# Designing a minibinder against a putative pterin-4-alpha-carbinolamine dehydratase

This site poses a mixed chemical problem. Oily side chains lie between a helix and a strand, the strand offers backbone groups for hydrogen bonding, and charged residues and histidines ring the patch. A binder must cover the nonpolar surface without stranding polar groups away from water.

The target is a putative pterin-4-alpha-carbinolamine dehydratase from Gulosibacter: MARISTEEAQRAVPNWRVGEDGLEVDLKAKDFREAFDFLTKIAELAEAQQHHPDFNVRYNRIWLRVMSHDIQGLSDRDIRFAQAAETVIEESGLERS

The starting design is a minibinder of 82 residues: MDYDNLTVDELEELFEKSEFDSLDELVEFIKLAFKVLFLVPGLSKEEMERVKEIKLRASDKFYEKHPNIEREPDITVFFPNN

A model of the two together, with the target as the first chain:
Amino acid sequence: MARISTEEAQRAVPNWRVGEDGLEVDLKAKDFREAFDFLTKIAELAEAQQHHPDFNVRYNRIWLRVMSHDIQGLSDRDIRFAQAAETVIEESGLERS
Amino acid sequence: MDYDNLTVDELEELFEKSEFDSLDELVEFIKLAFKVLFLVPGLSKEEMERVKEIKLRASDKFYEKHPNIEREPDITVFFPNN
């Protein structure tokens, strides 16, 4: 698993916040039900890819972070996850916050 | 009960045995519910809905006892073996 630079990652996922400690997004749902339903879809994605984001949820607000702990950095797994998650975000209609 | 391999039924059993007398107890239970959602392979839509309802009921149980505490606890879950 090759380490990926933050610059390369940012080009691959332009709508995500990119740092050496992960790829992050902050999202806002209408209410808790919508936030939970979104996280259910993220859980399905995580199972499919065998790669799990860290997250925080406070009622309707969600923070996701994906990184590769085994290399203590970013890898193709993180990019693949973030790109698939971007499709889920777009289909769910959650706002970026 | 094996908290590293909790099933939806075991989560519900834990809910039924829990009093939720403190916010810390509620927060830890909600973290377990999310871990079930993310780590139990092959959950059906019905099982995922059960997890959501169990979480909502746990929250109701705590806030019934603490009506002056705001209902929006900060829940953070990490997956360190990622």
């Amino acid at each position: 698993m090759a380490r990926i630079s933050t610059e390369e990652a940012q080009r691959a996922v332009p709508n995500w916040r990119v740092g050496e400690d992960g790829l992050e997004v902050d999202l806002k749902a209408k209410d808790f039900r919508e936030a939970f339903d979104f996280l259910t879809k993220i859980a399905e994605l995580a199972e499919a890819q065998q790669h799990h984001p860290d997250f925080n949820v406070r009622y309707n607000r969600i923070w996701l972070r994906v990184m590769s702990h085994d290399i203590q950095g970013l890898s193709d797994r993180d990019i693949r996850f973030a790109q698939a998650a971007e499709t889920v975000i777009e289909e769910s209609g959650l706002e970026r916050s | 009960m094996d908290y590293d391999n909790l099933t939806v039924d075991e989560l519900e059993e834990l809910f039924e045995k829990s009093e939720f007398d403190s916010l810390d107890e509620l927060v830890e239970f909600i973290k377990l519910a999310f871990k079930v959602l993310f780590l139990v392979p092959g959950l059906s839509k019905e099982e995922m809905e059960r997890v959501k309802e169990i979480k909502l009921r746990a929250s109701d149980k705590f806030y019934e006892k603490h009506p002056n505490i705001e209902r929006e606890p900060d829940i953070t879950v990490f997956f360190p073996n990622n």

All structures and outcomes here are computed, with predicted complexes judged at their interface and nothing measured.

Initially, the binder's second helix sets F34, L37 and F38 against the oily patch, and its third helix lies by target F32 and F36. Its strand pairs with target F55 to V57, and its terminal N82 reaches target H51, H52 and H69. Each trial mutates the best design so far.

## Trial 1: L to K at position 37, F to M at 38, K to G at 52, E to Q at 72

Together, these mutations are predicted to impair binding severely, leaving no reliable pose. Binder L37 had rested against target F36 and T40, and binder F38 against I42, A43, H52, P53 and F55. Binder K52 had formed a salt bridge with target D37, and binder E72 had touched Y59. Lost nonpolar cover or lost charge pairing could contribute, but the effects cannot be separated.

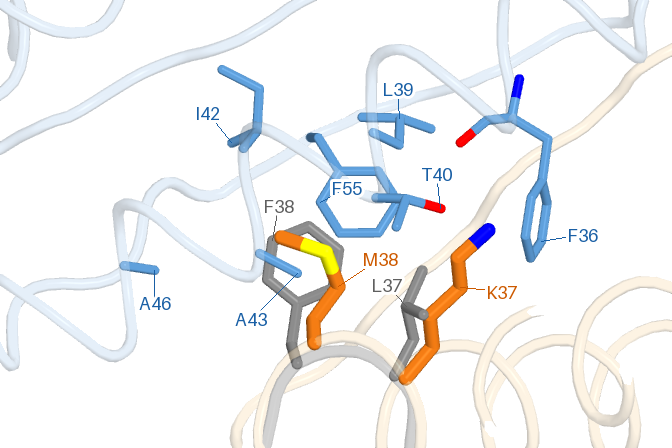
Binder F to M at 38 and L to K at 37, overlaid on the earlier pose near target F36, T40 and F55, with old side chains gray, new ones orange and target residues blue. Only one of the repeated predictions is pictured each time, with dashes for its possible hydrogen bonds; the discussion ignores those that don't recur across predictions.

## Trial 2: F to A at position 34, F to T at 38, K to F at 55, I to T at 75

This set is also predicted to impair binding greatly, and the complex cannot be modelled with confidence. It removes both of the second helix's rings from the oily patch, including binder F34, which covered target F36, L39, F55 and V57. The other mutations alter side chains that touched target F32 and V57. Small replacements probably leave the patch underfilled, though no mutation is isolated.

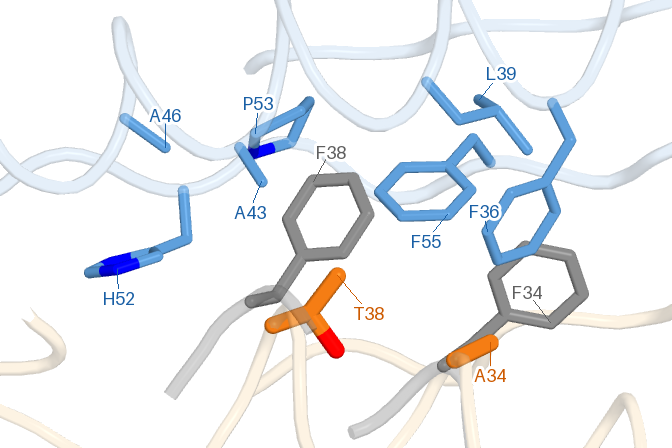
Binder F to T at 38 and F to A at 34, near target F36, L39, H52 and F55.

## Trial 3: F to K at position 34

Lysine alone at this second-helix position is predicted to impair binding drastically, with no dependable pose. The original ring sat among target F36, L39, F55 and V57. None of these side chains can compensate a buried positive charge, which probably explains the loss.

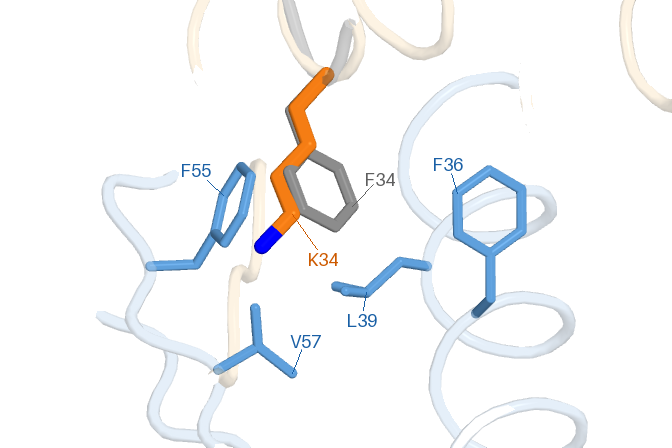
Binder F to K at 34, overlaid on the earlier pose near target F36, L39, F55 and V57.

## Trial 4: E to Q at position 72

Swapping this loop glutamate for glutamine is predicted to impair binding severely, and the pose becomes uncertain. Binder E72 had leaned against target Y59, a contact that hardly explains so large an effect. Glutamine keeps the shape but removes the charge, so attraction to nearby target R58 may matter. This mutation could by itself account for trial 1.

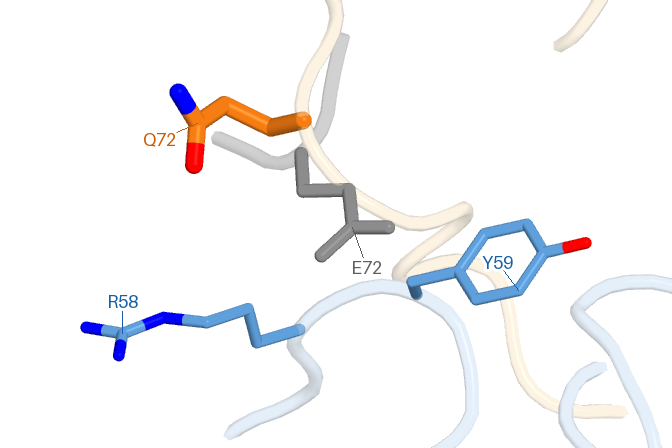
Binder E to Q at 72, overlaid on the earlier pose near target R58 and Y59.

## Trial 5: L to I at position 56, E to L at 72, P to Q at 73, N to T at 82

The combination is predicted to impair binding heavily and yields no trustworthy placement. Binder L56 had touched target F32, while P73 only grazed V57 and R58. Binder N82 had hydrogen-bonded to target H51 and the backbone of H52, M67 and H69. Shorter threonine may not reach as far, but the charge at binder position 72 is also gone, so the cause is unresolved.

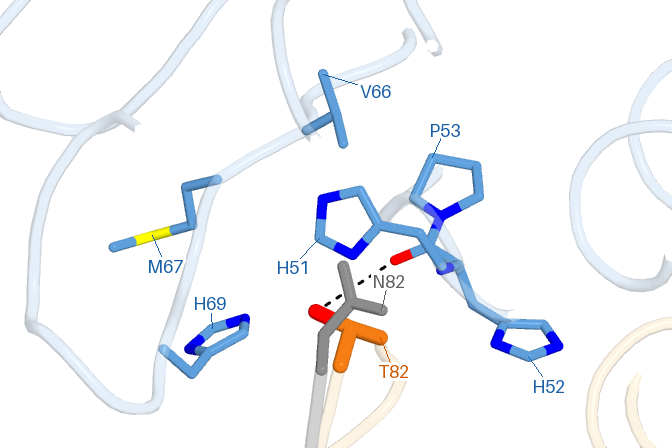
Binder N to T at 82, near target H51, H52, M67 and H69.

## Trial 6: I to V at position 75

Trimming this strand residue is predicted to improve binding, and the variant becomes the best design so far. Binder V75 keeps the backbone hydrogen bonds to target N56 and V57 but gives up isoleucine's side-chain contact with V57. Elsewhere, binder N82 trades its bond to target H51 for a backbone bond to D70, and binder L37 leaves target T40. Valine suits strands and may seat more easily, though the contacts give no clear reason for the gain.

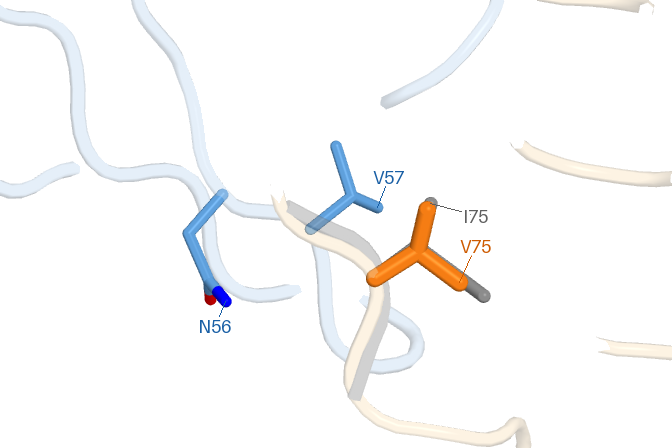
Binder I to V at 75, beside target N56 and V57.

## Trial 7: L to I at position 37, D to Q at 74, F to I at 78, F to Y at 79

These mutations are predicted to impair binding sharply, with no convincing pose. Binder L37 had touched target F36, and binder D74 had hydrogen-bonded to N56. Binder F78 lay against target D54, and F79 against H52 and F55. Removing another acid near target R58, or adding a hydroxyl beside F55, might be costly, but neither is tested alone.

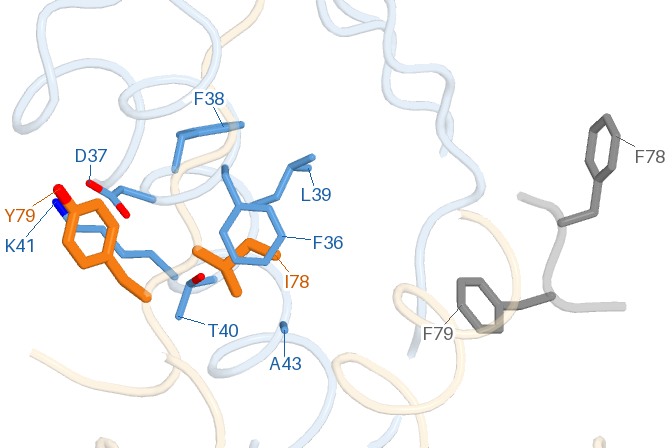
Binder F to Y at 79 and F to I at 78, overlaid on the earlier pose, with target F36, L39, T40 and A43 among the residues drawn.

## Trial 8: E to R at position 72

Reversing this loop charge is predicted to impair binding greatly. Binder R72 still touches target Y59, so that contact is evidently not enough. Binder L37 regains target T40, and binder N82 rearranges its hydrogen bonds. Since both glutamine and arginine fare badly, the negative charge near target R58 is the likeliest explanation.

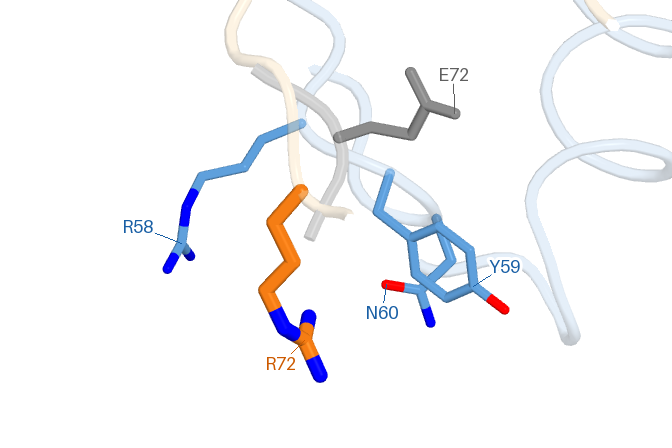
Binder E to R at 72, near target R58, Y59 and N60.

## Trial 9: L to F at position 37, E to R at 72, V to I at 75, N to Y at 82

This group is predicted to impair binding severely and leaves the pose unresolved. It repeats the unfavorable charge reversal and undoes the valine at 75. It also puts bulky rings where binder L37 touched target F36 and where binder N82 bonded to the histidine-rich loops. Those rings cannot be judged in such company.

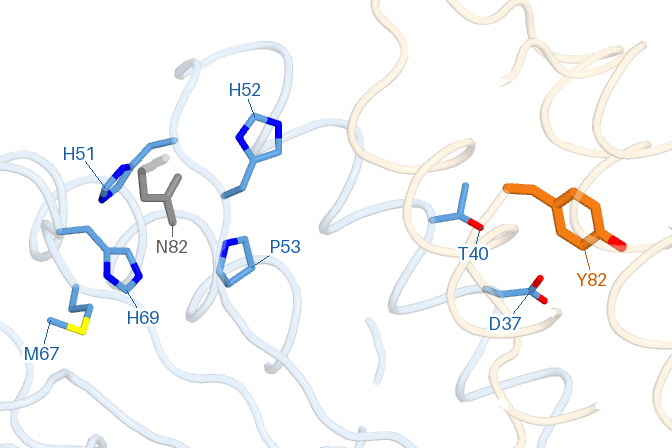
Binder N to Y at 82, overlaid on the earlier pose near target H51, H52, M67 and H69.

## Trial 10: P to T at position 73

Threonine in this loop is predicted to leave binding essentially unchanged and is not kept. Like proline, it only brushes target V57 and R58, now also Y59, which may explain the tolerance. Neighboring binder E72 exchanges its contact with target Y59 for a salt bridge to R58, showing that these charges can pair.

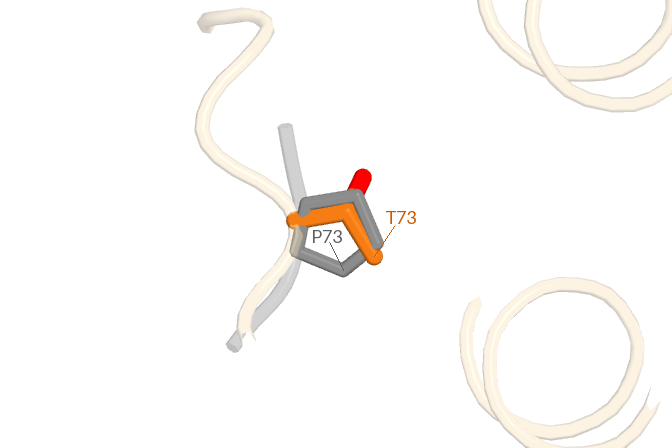
Binder P to T at 73, with no target residue close enough to be drawn.

## Trial 11: S to M at position 59

Methionine at this third-helix position is predicted to improve binding greatly, giving a new best design so far. Serine made no lasting target contact, whereas binder M59 reaches target F32. Its long, flexible, nonpolar chain probably covers ring surface that serine could not. Binder K55 shifts from target F32 to F36, which gains binder L56 and loses L37, while binder F78 picks up target W63.

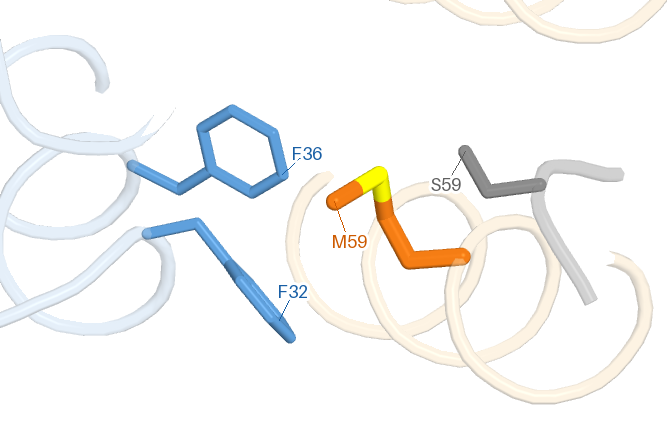
Binder S to M at 59, near target F32 and F36.

## Trial 12: M to K at position 48

A large drop follows this third-helix mutation, which is predicted to impair binding. Binder M48 had rested against target E44. Lysine touches target T40 and forms a salt bridge with E44, while binder L56 loses target F36. An exposed ion pair often gains little over contact with water, but these contacts do not explain the size of the loss.

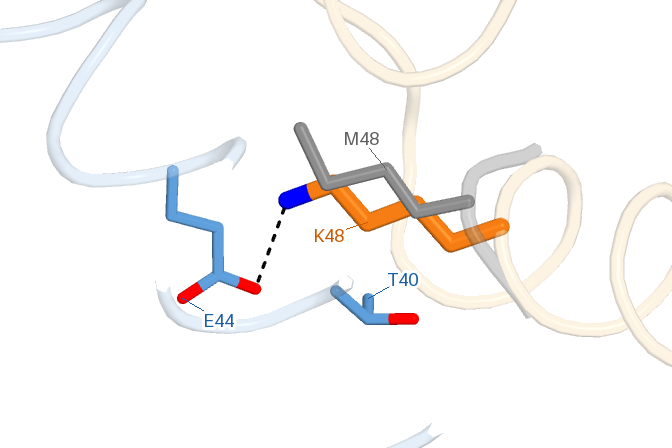
Binder M to K at 48, near target T40 and E44.

## Trial 13: N to K at position 82

Lysine at the binder's terminus is predicted to impair binding severely. Asparagine had hydrogen-bonded to target H51 and the backbone of H52 and H69, whereas lysine merely touches H52. Binder E53 also loses a salt bridge to target R33, and new contacts from binder P73 and T76 do not compensate. A compact amide, able to donate and accept hydrogen bonds, probably suits these loops better than a long cation.

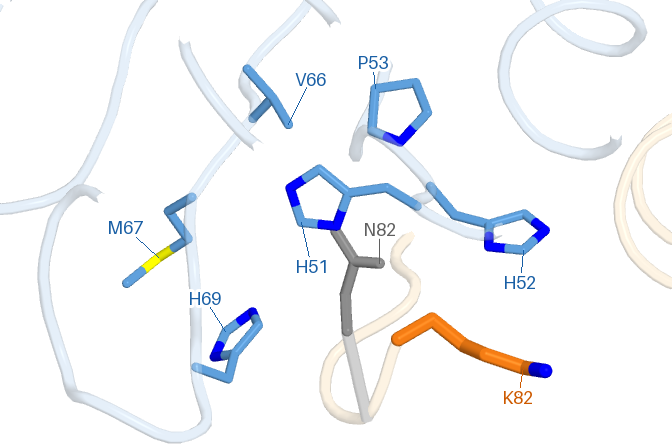
Binder N to K at 82, near target H51, H52, M67 and H69.

## Trial 14: F to Y at position 34, P to A at 41, V to I at 51, K to M at 55

Together these mutations are predicted to improve binding, and all enter the best design so far. Binder Y34 keeps target L39, F55 and V57 but releases F36. Binder I51 now reaches target F36, where valine had no steady contact, and binder M55 spans F32 and F36, where lysine touched only F36. Binder A41, like proline, just skims target E47. Fuller nonpolar cover of the target's rings is a plausible reason, but this trial credits no single mutation.

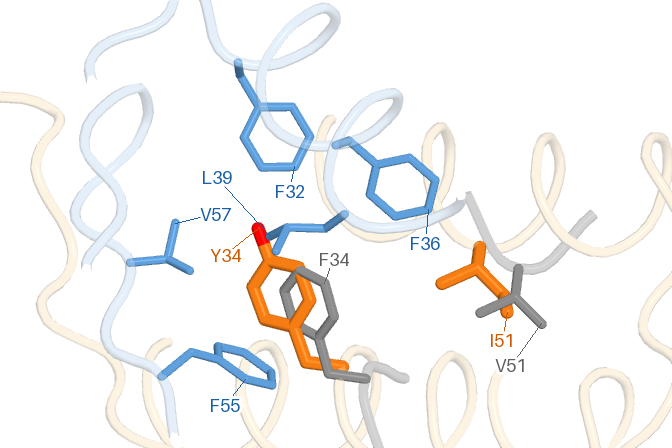
Binder F to Y at 34 and V to I at 51, near target F32, F36, L39, F55 and V57.

## Trial 15: Y to F at position 34

Restoring phenylalanine is predicted to impair binding, so tyrosine stays. Binder F34 keeps target L39, F55 and V57 and adds F32 and F36, while binder K52 loses its contact with target R33. This isolates a benefit of tyrosine in the present design, although the contacts do not explain it: no hydrogen bond from its hydroxyl to the target appears.

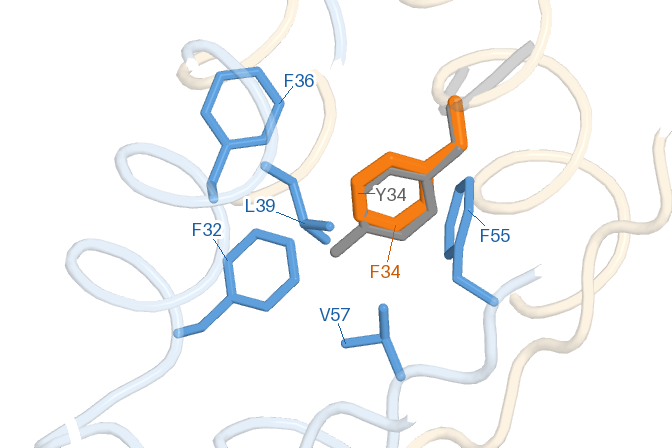
Binder Y to F at 34, near target F32, F36, L39, F55 and V57.

## Trial 16: L to R at position 39, M to K at 48, T to H at 76, F to K at 78

Predicted binding is about level with the best design so far, and none of these mutations is kept. Binder R39 loses leucine's faint touch on target H52, and binder K48 keeps T40 while again pairing with E44. Binder H76 trades a hydrogen bond to target N56 for contact with N56 and W63, and binder K78 still touches D54. Binder F79 and N82 lose some contacts. Lysine at 48 fared badly in trial 12, so its effect appears to depend on the surrounding sequence.

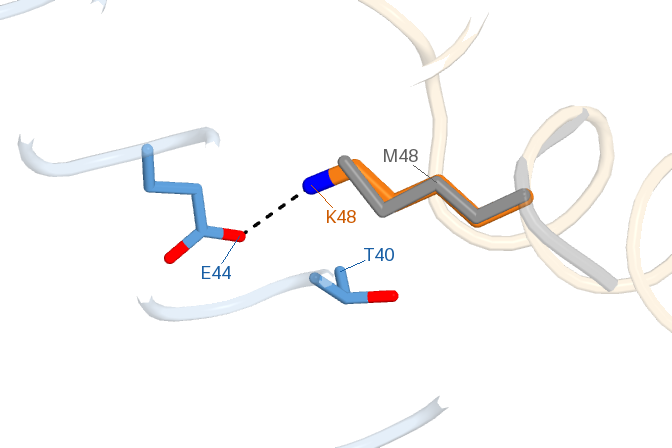
Binder M to K at 48, beside target T40 and E44.

## Trial 17: F to I at position 78

Isoleucine just beyond the binder's strand makes little predicted difference to binding, and phenylalanine stays. Both touch target D54, although binder D74 loses a salt bridge to R58. A ring seems unnecessary here, suggesting that the loss in trial 7 came from its other mutations.

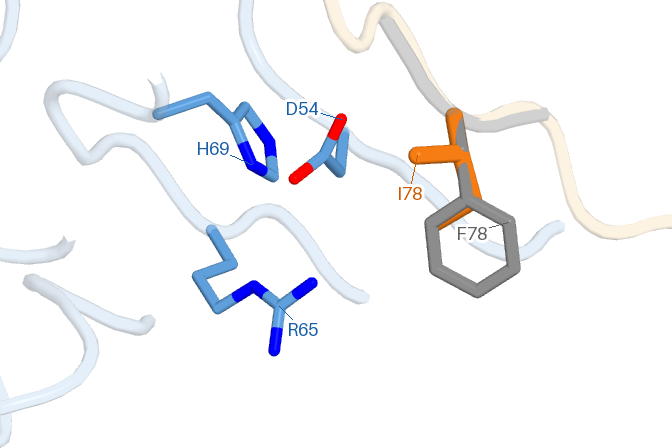
Binder F to I at 78, near target D54, R65 and H69.

## The resulting design

The overall best comes from trial 14. It carries F to Y at position 34, P to A at 41, V to I at 51, K to M at 55, S to M at 59 and I to V at 75. It is predicted to bind far better than the start, with a confidently modelled interface.

Its sequence is: MDYDNLTVDELEELFEKSEFDSLDELVEFIKLAYKVLFLVAGLSKEEMERIKEIMLRAMDKFYEKHPNIEREPDVTVFFPNN

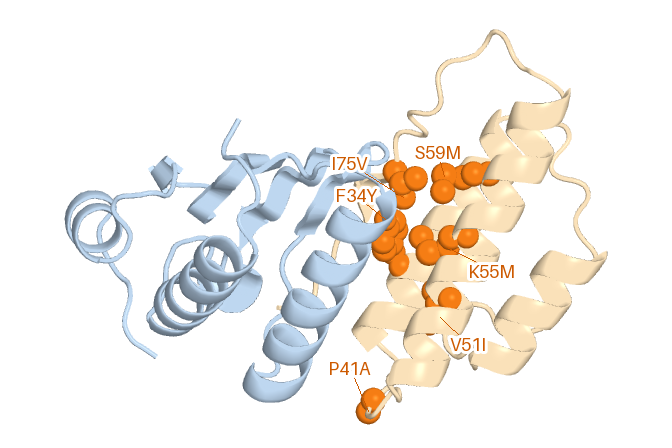
The final complex, with the target pale blue, the binder pale orange and side chains that differ from the start as orange spheres.

## What this target wants from a binder

The predictions favor nonpolar cover of the central patch. Binder position 34 needs a ring against target L39, F55 and V57, preferably tyrosine in the final setting, with L37 and F38 covering the adjoining surface. Target F32 and F36 suit long nonpolar side chains, most clearly binder M59, with I51 and M55 supported only as part of a group.

Along the target's strand, the favored design keeps backbone pairing through binder V75 and V77. At the margins, it keeps asparagine at 82 by the histidines and glutamate at 72, even though E72 has no steady contact in the final model. Binder K52, E53 and D74 pair with target D37, R33 and R58, respectively. Positions 73 and 78 tolerate some change.

The predictions argue against lysine at binder position 34 or 82 and against neutralizing or reversing the charge at 72. Lysine at 48 is risky despite its salt bridge, since an added contact need not improve predicted binding.